# An Aromatic Patch with an Acidic Rim: Designing a Binder for a DUF6265 Domain

How do you hold a surface that is greasy in the middle and charged at the edges? That is the problem here. The target, a bacterial DUF6265 domain-containing protein, offers a tryptophan and two phenylalanines, with valines on nearby strands. Around them sit several acidic residues. A binder must cover the first group without mishandling the second.

Our binder is a 64-residue minibinder that uses two helices. Every structure and every verdict below comes from computation; nobody has measured this binding.

Target sequence: MKTFIIIAFILKGFVLTTNAYTQSEKELEPKLENITWISGNWKGEAFGGQTEENWSKPSGGSMMATFKLINDGSVTFYEIEVIREVNNTLVLQLKHFNNKLEGWETKDETVDFPLKRITKNKVEFEGMTFENISPNEMNVYVGVKHKDGTVETVKFNYKRDKCN

Starting binder: MLRAHAERIKAEMDSMIDDMEKKAGDDEEKRKQIALFRLLMSQMFDQMVESLEEEEEEEEDEDD

Computed backbone of the complex, before any changes:
């Protein structure tokens, strides 16, 4: 087994570690066609409530989504989200709205998550990651930085909503 | 100046999260998740404030 460190053989004199292994996780071009598995209607649980996230298919260089949090049977807040192809990369942008659709961010302001990389089953933005688990299951991970500098990850485990 | 706007948003966020905590009652797992949500929203709020301060320095909002 370890003798198959044929792996290791590769690669003395430069970074051999996970870079050699991540080369087997082929990085995909930053194109919406490589993240279409995100599209659809998703239901999950987070923040003590129920979450719904609905993503369009790619069109016009963009995927658009809505998000809502439901606590005790009522919507607590909404988000409008886009993932756009810009400057040969992707960016996820969002705005927050209260339950009367009154915006928090000003007209020119968005919360932005630049792309880090895409692999077959993962889209990594800075602070937010989408993970393809199966055709009907997706995880979304959001990083939260505590005041002491430690990072805690919020996980949304989404199941595709079969009701349409 | 956009400080008054930011203060109103902060108050609204806090009120919303306080209501979520009230609805969660004694459910410790829900309360823990809501505390994490407060932290996340605070983080996003801080980013919003930074963006607004940069806008004021430029003297120009983006055109609609």
């Amino acid at each position: 087994m370890k003798t198959f460190i044929i792996i290791a053989f590769i690669l003395k004199g430069f970074v051999l570690t996970t870079n050699a292994y991540t080369q087997s996780e082929k990085e995909l071009e930053p194109k919406l066609e490589n993240i279409t598995w995100i599209s659809g209607n998703w239901k999950g649980e987070a923040f003590g409530g129920q979450t719904e996230e609905n993503w369009s298919k790619p069109s016009g260089g963009s995927m658009m989504a809505t998000f809502k949090l439901i606590n005790d049977g009522s919507v607590t807040f909404y988000e409008i989200e886009v993932i756009r192809e810009v400057n040969n990369t992707l960016v996820l942008q969002l705005k927050h709205f209260n339950n009367k659709l009154e915006g928090w961010e000003t007209k020119d302001e968005t919360v932005d998550f630049p792309l880090k990389r895409i692999t077959k089953n993962k889209v990594e933005f800075e602070g937010m990651t989408f993970e393809n688990i199966s055709p009907n299951e997706m995880n979304v991970y959001v990083g939260v930085k505590h005041k002491d500098g430690t990072v805690e990850t919020v996980k949304f485990n989404y199941k595709r909503d079969k009701c349409n | 100046m956009l400080r008054a706007h930011a203060e109103r948003i902060k108050a609204e966020m806090d009120s919303m999260i306080d209501d979520m905590e009230k609805k969660a009652g004694d459910d410790e797992e829900k309360r823990k998740q809501i505390a994490l949500f407060r932290l996340l929203m605070s983080q996003m709020f801080d980013q919003m404030v930074e963006s607004l301060e940069e806008e004021e320095e430029e003297e120009e909002d983006e055109d609609d």

In the starting model, binder helix 1 runs over the target's Trp104, while helix 2 covers Phe47 and the strand residues Val144 and Val154. Each step changes the best design so far, which we call the parent.

## Step 1: p.Phe37Asn and p.Asp63Leu

Binder Phe37, on helix 2, packs against the target's Phe47 and Phe77. Asp63, near the chain's end, has no steady contact. Statement: this pair of mutations would impair predicted recognition of the target. True?

Prediction: True, recognition would be impaired, so the parent stays. Asn37 still meets Phe47 but loses Phe77, and Leu63 touches nothing steadily. A likely reason is that a small polar side chain is a poor replacement between two aromatic rings, though the mutations are not tested separately.

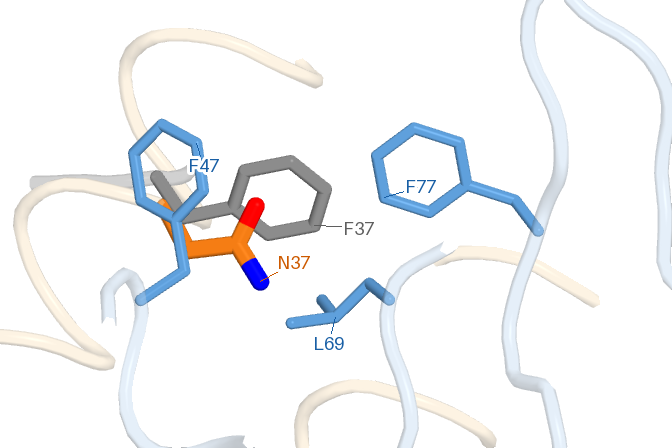
p.Phe37Asn near target residues Phe47, Leu69 and Phe77, with the old side chain gray, the new one orange and the target blue. Here and below, any dashes link polar atoms that lie close in one sampled model; only those that persist from model to model count as bonds in the text.

## Step 2: p.Leu40Ala

Leu40 of helix 2 packs on the target's Val142 and Val144. Should we expect this mutation to boost predicted binding?

Prediction: No, expect no change; the parent is kept. Ala40 holds on to Val144 only, and the whole pose shifts. That shift may make up for the lost bulk, but the contacts don't prove it.

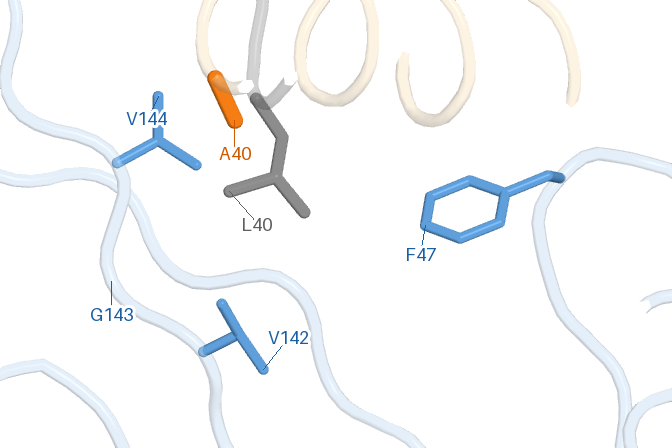
p.Leu40Ala near target residues Phe47, Val142, Gly143 and Val144.

## Step 3: p.Phe37Leu

We return to Phe37, between the target's Phe47 and Phe77, now with an aliphatic replacement. Is the p.Phe37Leu variant predicted to be a stronger binder?

Prediction: Yes, stronger, and it becomes the new parent. Leu37 keeps both phenylalanine contacts, and the binder's Met41 now reaches Phe77 as well. Perhaps the smaller side chain leaves room for its neighbor while staying hydrophobic.

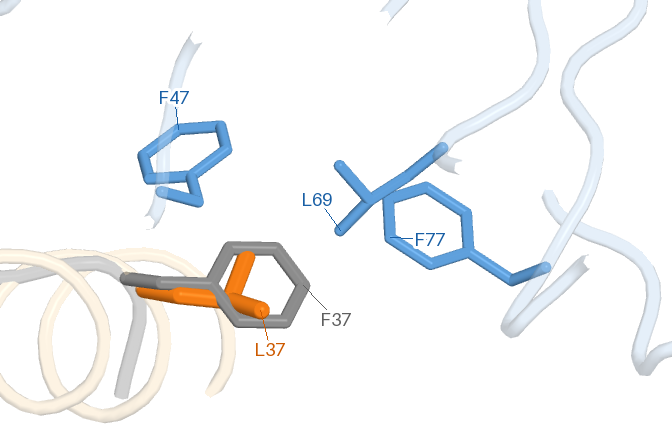
p.Phe37Leu near target residues Phe47, Leu69 and Phe77.

## Step 4: p.Ile9Val and p.Ser51Arg

Ile9, on helix 1, packs on the target's Trp104. Ser51, far along helix 2, rests against Glu109. If you have time, could you check for me whether this pair is predicted to give the target a stronger partner than the parent?

Prediction: Yes, a stronger partner, and both mutations carry forward. Val9 still covers Trp104, Arg51 still lies against Glu109, and the binder's Met44 adds a contact with Trp104. Arginine's positive charge plausibly suits acidic Glu109, but the two mutations share the credit.

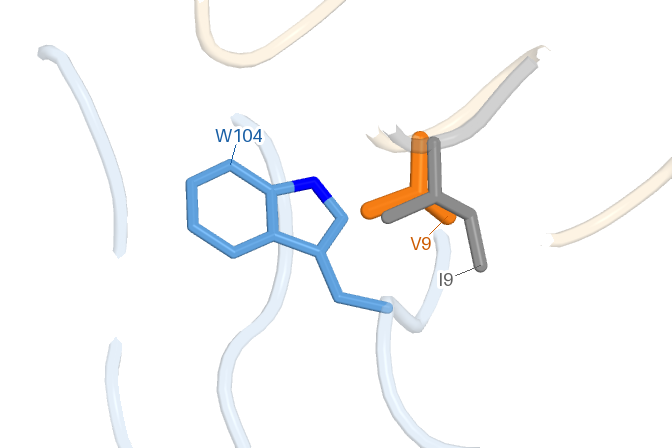
p.Ile9Val near target residue Trp104.

## Step 5: p.Leu36Val and p.Leu37Phe

Leu36, on helix 2, packs on the target's Glu152 and Val154; its neighbor Leu37 packs on Phe47 and Phe77. Is predicted binding to the target lower or higher after both mutations?

Prediction: Lower, so neither is kept. Val36 makes only faint contact with Val144, Glu152 and Val154. Phe37 keeps both phenylalanines, but Met41 loses Phe77. The shorter side chain at 36 and the bulkier one at 37 may each contribute; this step can't separate them.

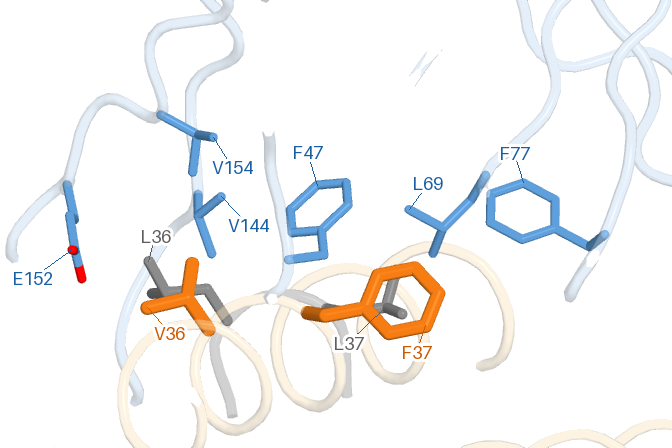
p.Leu36Val and p.Leu37Phe near target residues Phe47, Leu69, Phe77, Val144, Glu152 and Val154.

## Step 6: p.Leu37Phe and p.Leu39Arg

Leu37 still touches the target's Phe47 and Phe77. Leu39, also on helix 2, packs on Val144 and His146. Describe how this double variant is predicted to bind the target compared with the parent.

Prediction: It binds more weakly than the parent, which remains in place. Arg39 gives up Val144 but keeps His146 and forms a salt bridge with Glu152. Meanwhile, Met41 loses Phe77 and Met44 loses Trp104. The new ion pair evidently doesn't rescue the pair of mutations, and which one costs more is left open.

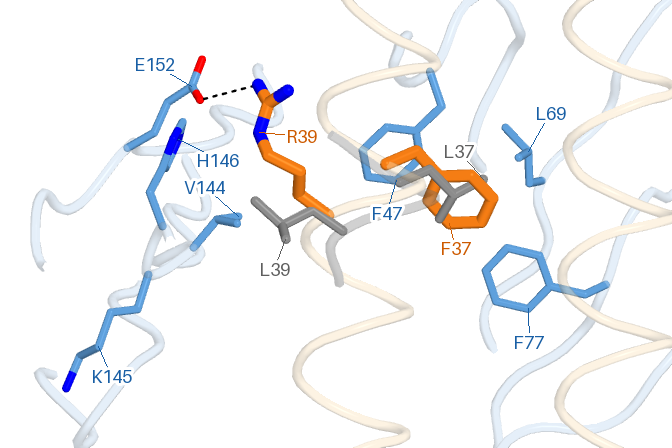
p.Leu37Phe and p.Leu39Arg near target residues Phe47, Leu69, Phe77, Val144, Lys145, His146 and Glu152.

## Step 7: p.Ala6Leu and p.Leu39Arg

Ala6, on helix 1, has no steady contact. Leu39 packs on the target's Val144 and His146, as before. Statement: these two mutations would impair predicted recognition of the target. True?

Prediction: Not true; recognition would improve, and both mutations join the parent. Arg39 again pairs with Glu152 and stays on His146. The binder's Met48 gains Trp104 and Glu105, and Arg51 forms a salt bridge with Glu109. Opposite charges offer a plausible reason. Leu6 gains no steady contact, yet its share remains untested.

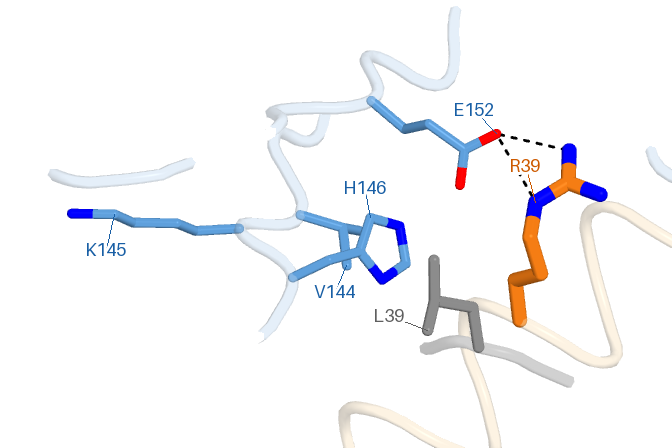
p.Leu39Arg near target residues Val144, Lys145, His146 and Glu152.

## Step 8: p.Glu12Asp and p.Met48Leu

Glu12, on helix 1, hydrogen-bonds to the target's Asn98 and Trp104, despite lying close to the like-charged Glu102. Met48, on helix 2, packs on Trp104 and Glu105. Should we expect this pair to boost predicted binding?

Prediction: No, expect a decline; the parent stands. Asp12 keeps both hydrogen bonds and also packs on Trp104, whereas Leu48 keeps Glu105 but loses Trp104. That lost contact is a possible cause, though the mutations arrive together.

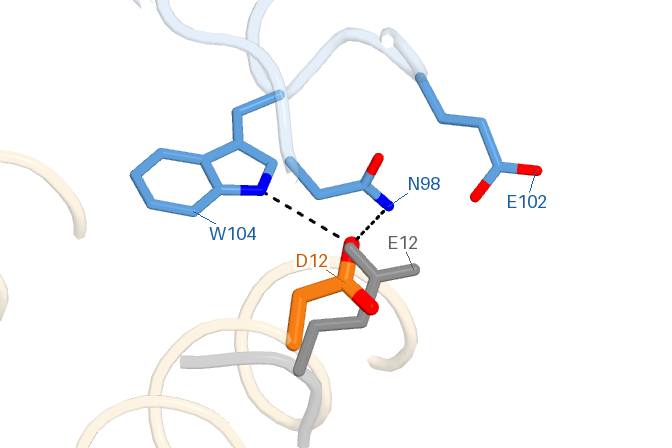
p.Glu12Asp near target residues Asn98, Glu102 and Trp104.

## Step 9: p.Lys30Thr and p.Leu36Ala

Lys30, at the start of helix 2, packs on the target's Gly48. Leu36 now covers Phe47, Glu152 and Val154. Is this double variant predicted to be a stronger binder?

Prediction: No, it's a weaker binder, and the parent is unchanged. Thr30 and Ala36 each make only marginal contact. Both side chains shrink, so lost coverage is the likely reason, with the blame undivided.

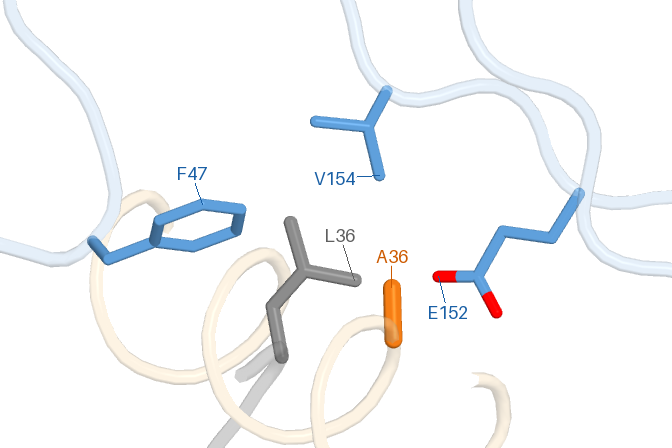
p.Leu36Ala near target residues Phe47, Glu152 and Val154.

## Step 10: p.Leu37Phe

Here is the phenylalanine again, this time alone. In the current parent, Leu37 packs on the target's Phe47. Could you check whether this mutation is predicted to give the target a stronger partner?

Prediction: No, a weaker one, so leucine stays. Phe37 actually gains Phe77, but Met41 loses that same residue, Met20 loses Thr76 and Met48 loses Glu105. The larger ring may disturb its neighbors.

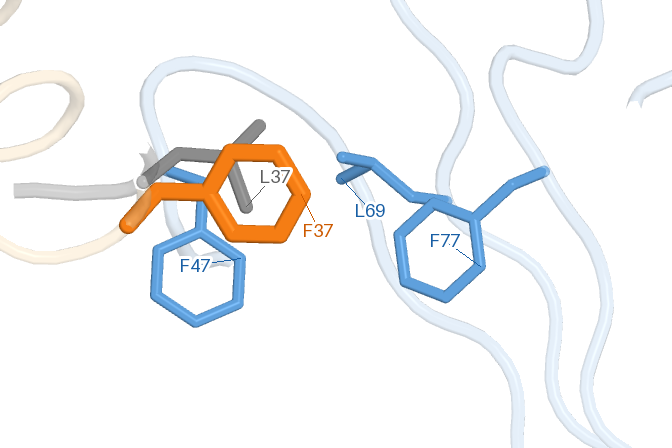
p.Leu37Phe near target residues Phe47, Leu69 and Phe77.

## Step 11: p.Gln43Asp and p.Met44Phe

On helix 2, Gln43 hydrogen-bonds through its side chain to the backbone of the target's Lys145. Met44 packs on His96 and Trp104. Is predicted binding lower or higher after both mutations?

Prediction: Neither; it is essentially the same, and the parent is retained. Asp43 loses the hydrogen bond and only grazes Lys145. Phe44 keeps His96 but trades Trp104 for Val111. Losses and gains may offset each other; the contacts don't settle it.

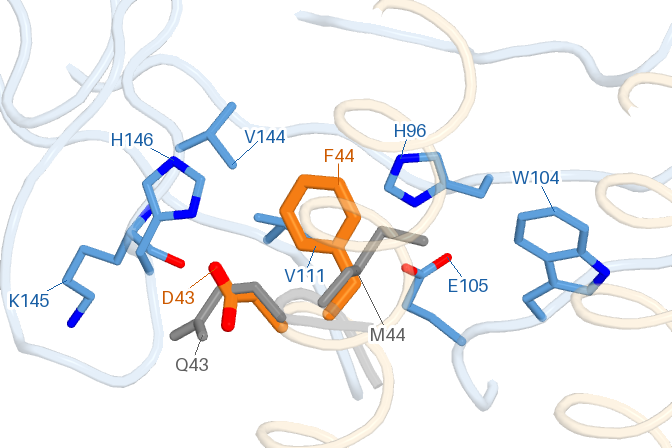
p.Gln43Asp and p.Met44Phe near target residues His96, Trp104, Glu105, Val111, Val144, Lys145 and His146.

## Step 12: p.Glu12Lys and p.Glu55Leu

Glu12 bonds to the target's Asn98 and Trp104, beside Glu102. Glu55, farther along helix 2, has no steady contact. A lysine at 12 would reverse the charge. Describe how this variant is predicted to bind compared with the parent.

Prediction: It binds far more weakly than the parent, which is kept. Lys12 does form a salt bridge with Glu102, but both hydrogen bonds vanish. Leu55 still touches nothing steadily. Losing those bonds probably outweighs the charge gained.

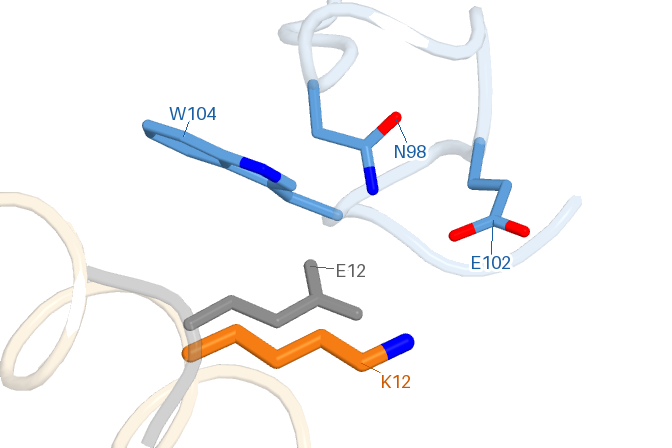
p.Glu12Lys near target residues Asn98, Glu102 and Trp104.

## Step 13: p.Val9Thr and p.Asp46Asn

Val9 packs on the target's Trp104; Asp46, on helix 2, has no steady contact. Statement: this pair would impair predicted recognition. True?

Prediction: Not true; recognition stays steady, and the parent doesn't change. Thr9 still packs on Trp104, and Asn46 brushes Lys147. Threonine is close to valine in size, which may be why it is tolerated.

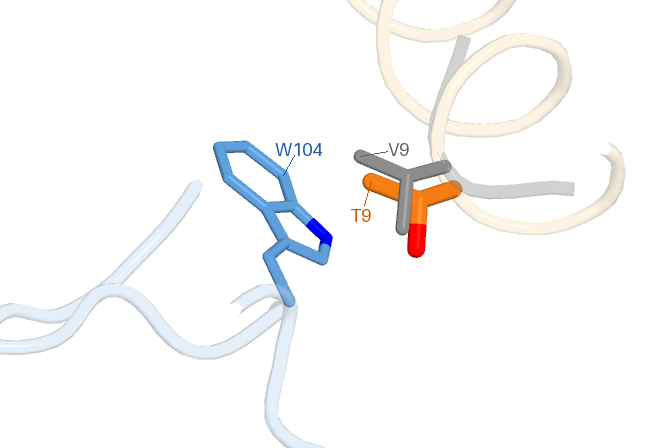
p.Val9Thr near target residue Trp104.

## Step 14: p.Arg51Lys

Arg51 forms a salt bridge with the target's Glu109. Should we expect lysine to boost predicted binding?

Prediction: No, expect no change; arginine remains. Lys51 packs on Glu109 and hydrogen-bonds to the backbone of Thr110. Both side chains are long and positive, which plausibly explains the tie.

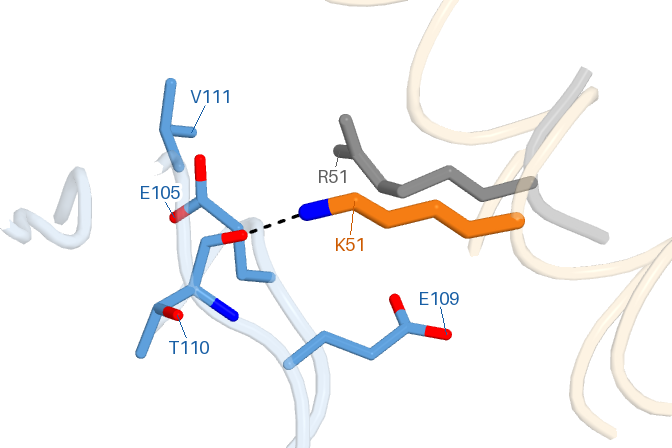
p.Arg51Lys near target residues Glu105, Glu109, Thr110 and Val111.

## Step 15: p.Glu12Asp

Now the aspartate is tested alone, replacing a Glu12 that bonds to the target's Asn98 and Trp104. Is this variant predicted to be a stronger binder?

Prediction: No, it binds about as well, and the parent holds. Asp12 keeps both hydrogen bonds and packs on Trp104, while Met41 loses Phe77. Retaining the acid group seems to be enough. The decline in Step 8 therefore points toward Leu48, or toward the combination.

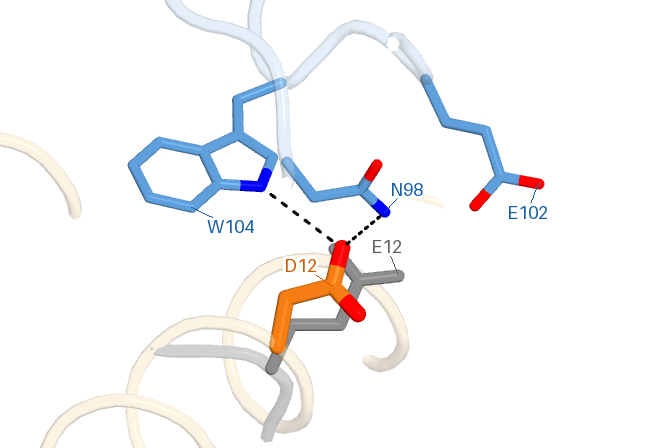
p.Glu12Asp near target residues Asn98, Glu102 and Trp104.

## Step 16: p.Leu37Gln

Leu37 packs on the target's Phe47. Glutamine is longer but polar. Could you check whether it is predicted to make a stronger partner than the parent?

Prediction: No, a far weaker one; leucine is kept. Gln37 still packs on Phe47, and Leu40 even gains Val142, so contacts alone don't explain the size of the loss. Placing a polar group beside an aromatic ring is a reasonable suspect.

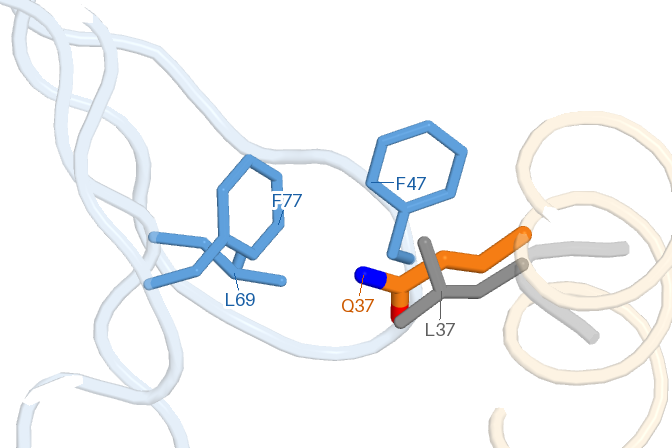
p.Leu37Gln near target residues Phe47, Leu69 and Phe77.

## Step 17: p.Glu12Arg

Glu12, with its bonds to the target's Asn98 and Trp104, faces another charge reversal, this time alone. Is predicted binding lower or higher?

Prediction: Much lower, so the parent survives. Arg12 has no steady contact, and the binder's His5 loses its hydrogen bond to the backbone of Trp104. The missing hydrogen bonds are the likely reason, as they are for lysine.

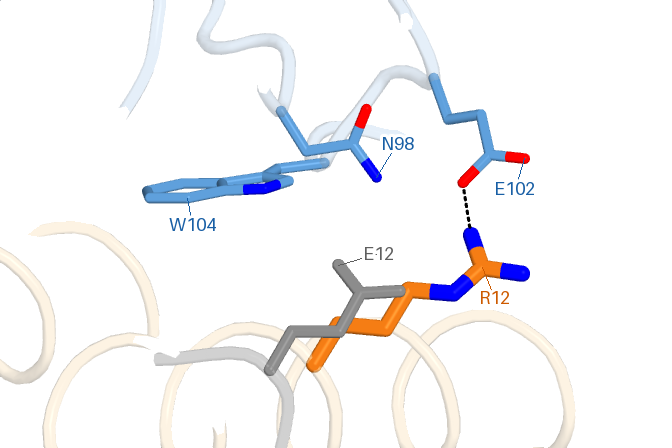
p.Glu12Arg near target residues Asn98, Glu102 and Trp104.

## Step 18: p.Lys23Arg and p.Glu55Leu

Lys23, on helix 1, packs on the target's Asp72; Glu55 has no steady contact. Describe how this pair is predicted to bind compared with the parent.

Prediction: It binds just as the parent does, and the parent is kept. Arg23 stays on Asp72 and adds a hydrogen bond to Asn71, while Leu55 remains without steady contact. Preserving the positive charge plausibly preserves the fit.

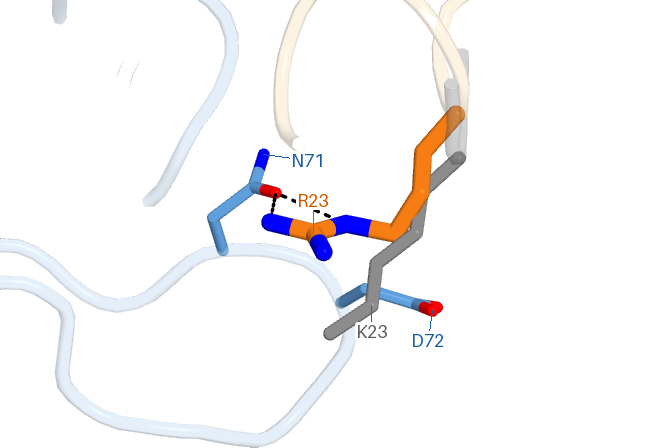
p.Lys23Arg near target residues Asn71 and Asp72.

## The design that stands

The overall best is the parent set in Step 7. It carries Leu6, Val9, Leu37, Arg39 and Arg51, and is predicted to bind far better than the starting design.

Final binder: MLRAHLERVKAEMDSMIDDMEKKAGDDEEKRKQIALLRRLMSQMFDQMVERLEEEEEEEEDEDD

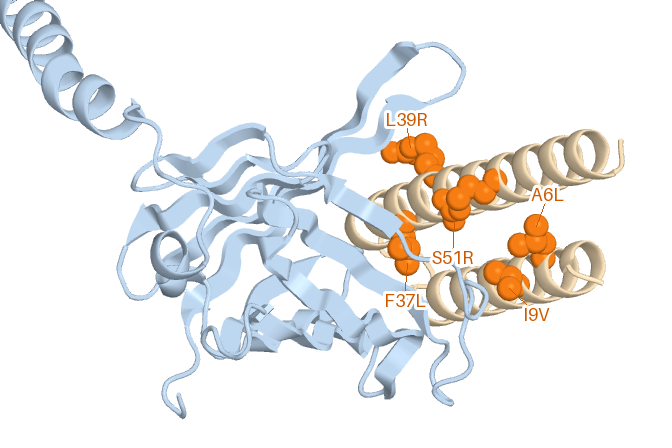
The whole final complex, with the target pale blue, the binder pale orange and the side chains that differ from the start shown as orange spheres.

## What this target wants from a binder

What do the predictions favor? At binder position 37, against the target's Phe47, they favor leucine. Phenylalanine is predicted to be weaker even alone, glutamine far weaker, and asparagine also loses ground in a paired test. So the position wants a hydrophobic side chain of moderate size.

At position 12, keep an acid. Glutamate and aspartate both hold Asn98 and Trp104 and are predicted to be equivalent; arginine is far worse, and so is lysine in its pair. The nearby Glu102 is a tempting lure for positive charge, but these results advise against following it here.

Around the acidic rim, positive side chains look suitable at 39, facing Glu152, at 51, facing Glu109, and at 23, facing Asp72. Arginine and lysine are predicted to be interchangeable at 51. The gains on introducing Arg39 and Arg51 came with partner mutations, so their individual worth is unproven.

Over Trp104, position 9 accepts a small branched side chain, and methionine at 48 appears worth keeping. Leucine at 36 also looks valuable, since both shorter replacements accompany predicted losses, though always in pairs. Position 40 tolerates trimming to alanine. Above all, avoid judging a mutation by one new contact: a salt bridge or an extra aromatic touch can still accompany a weaker predicted complex.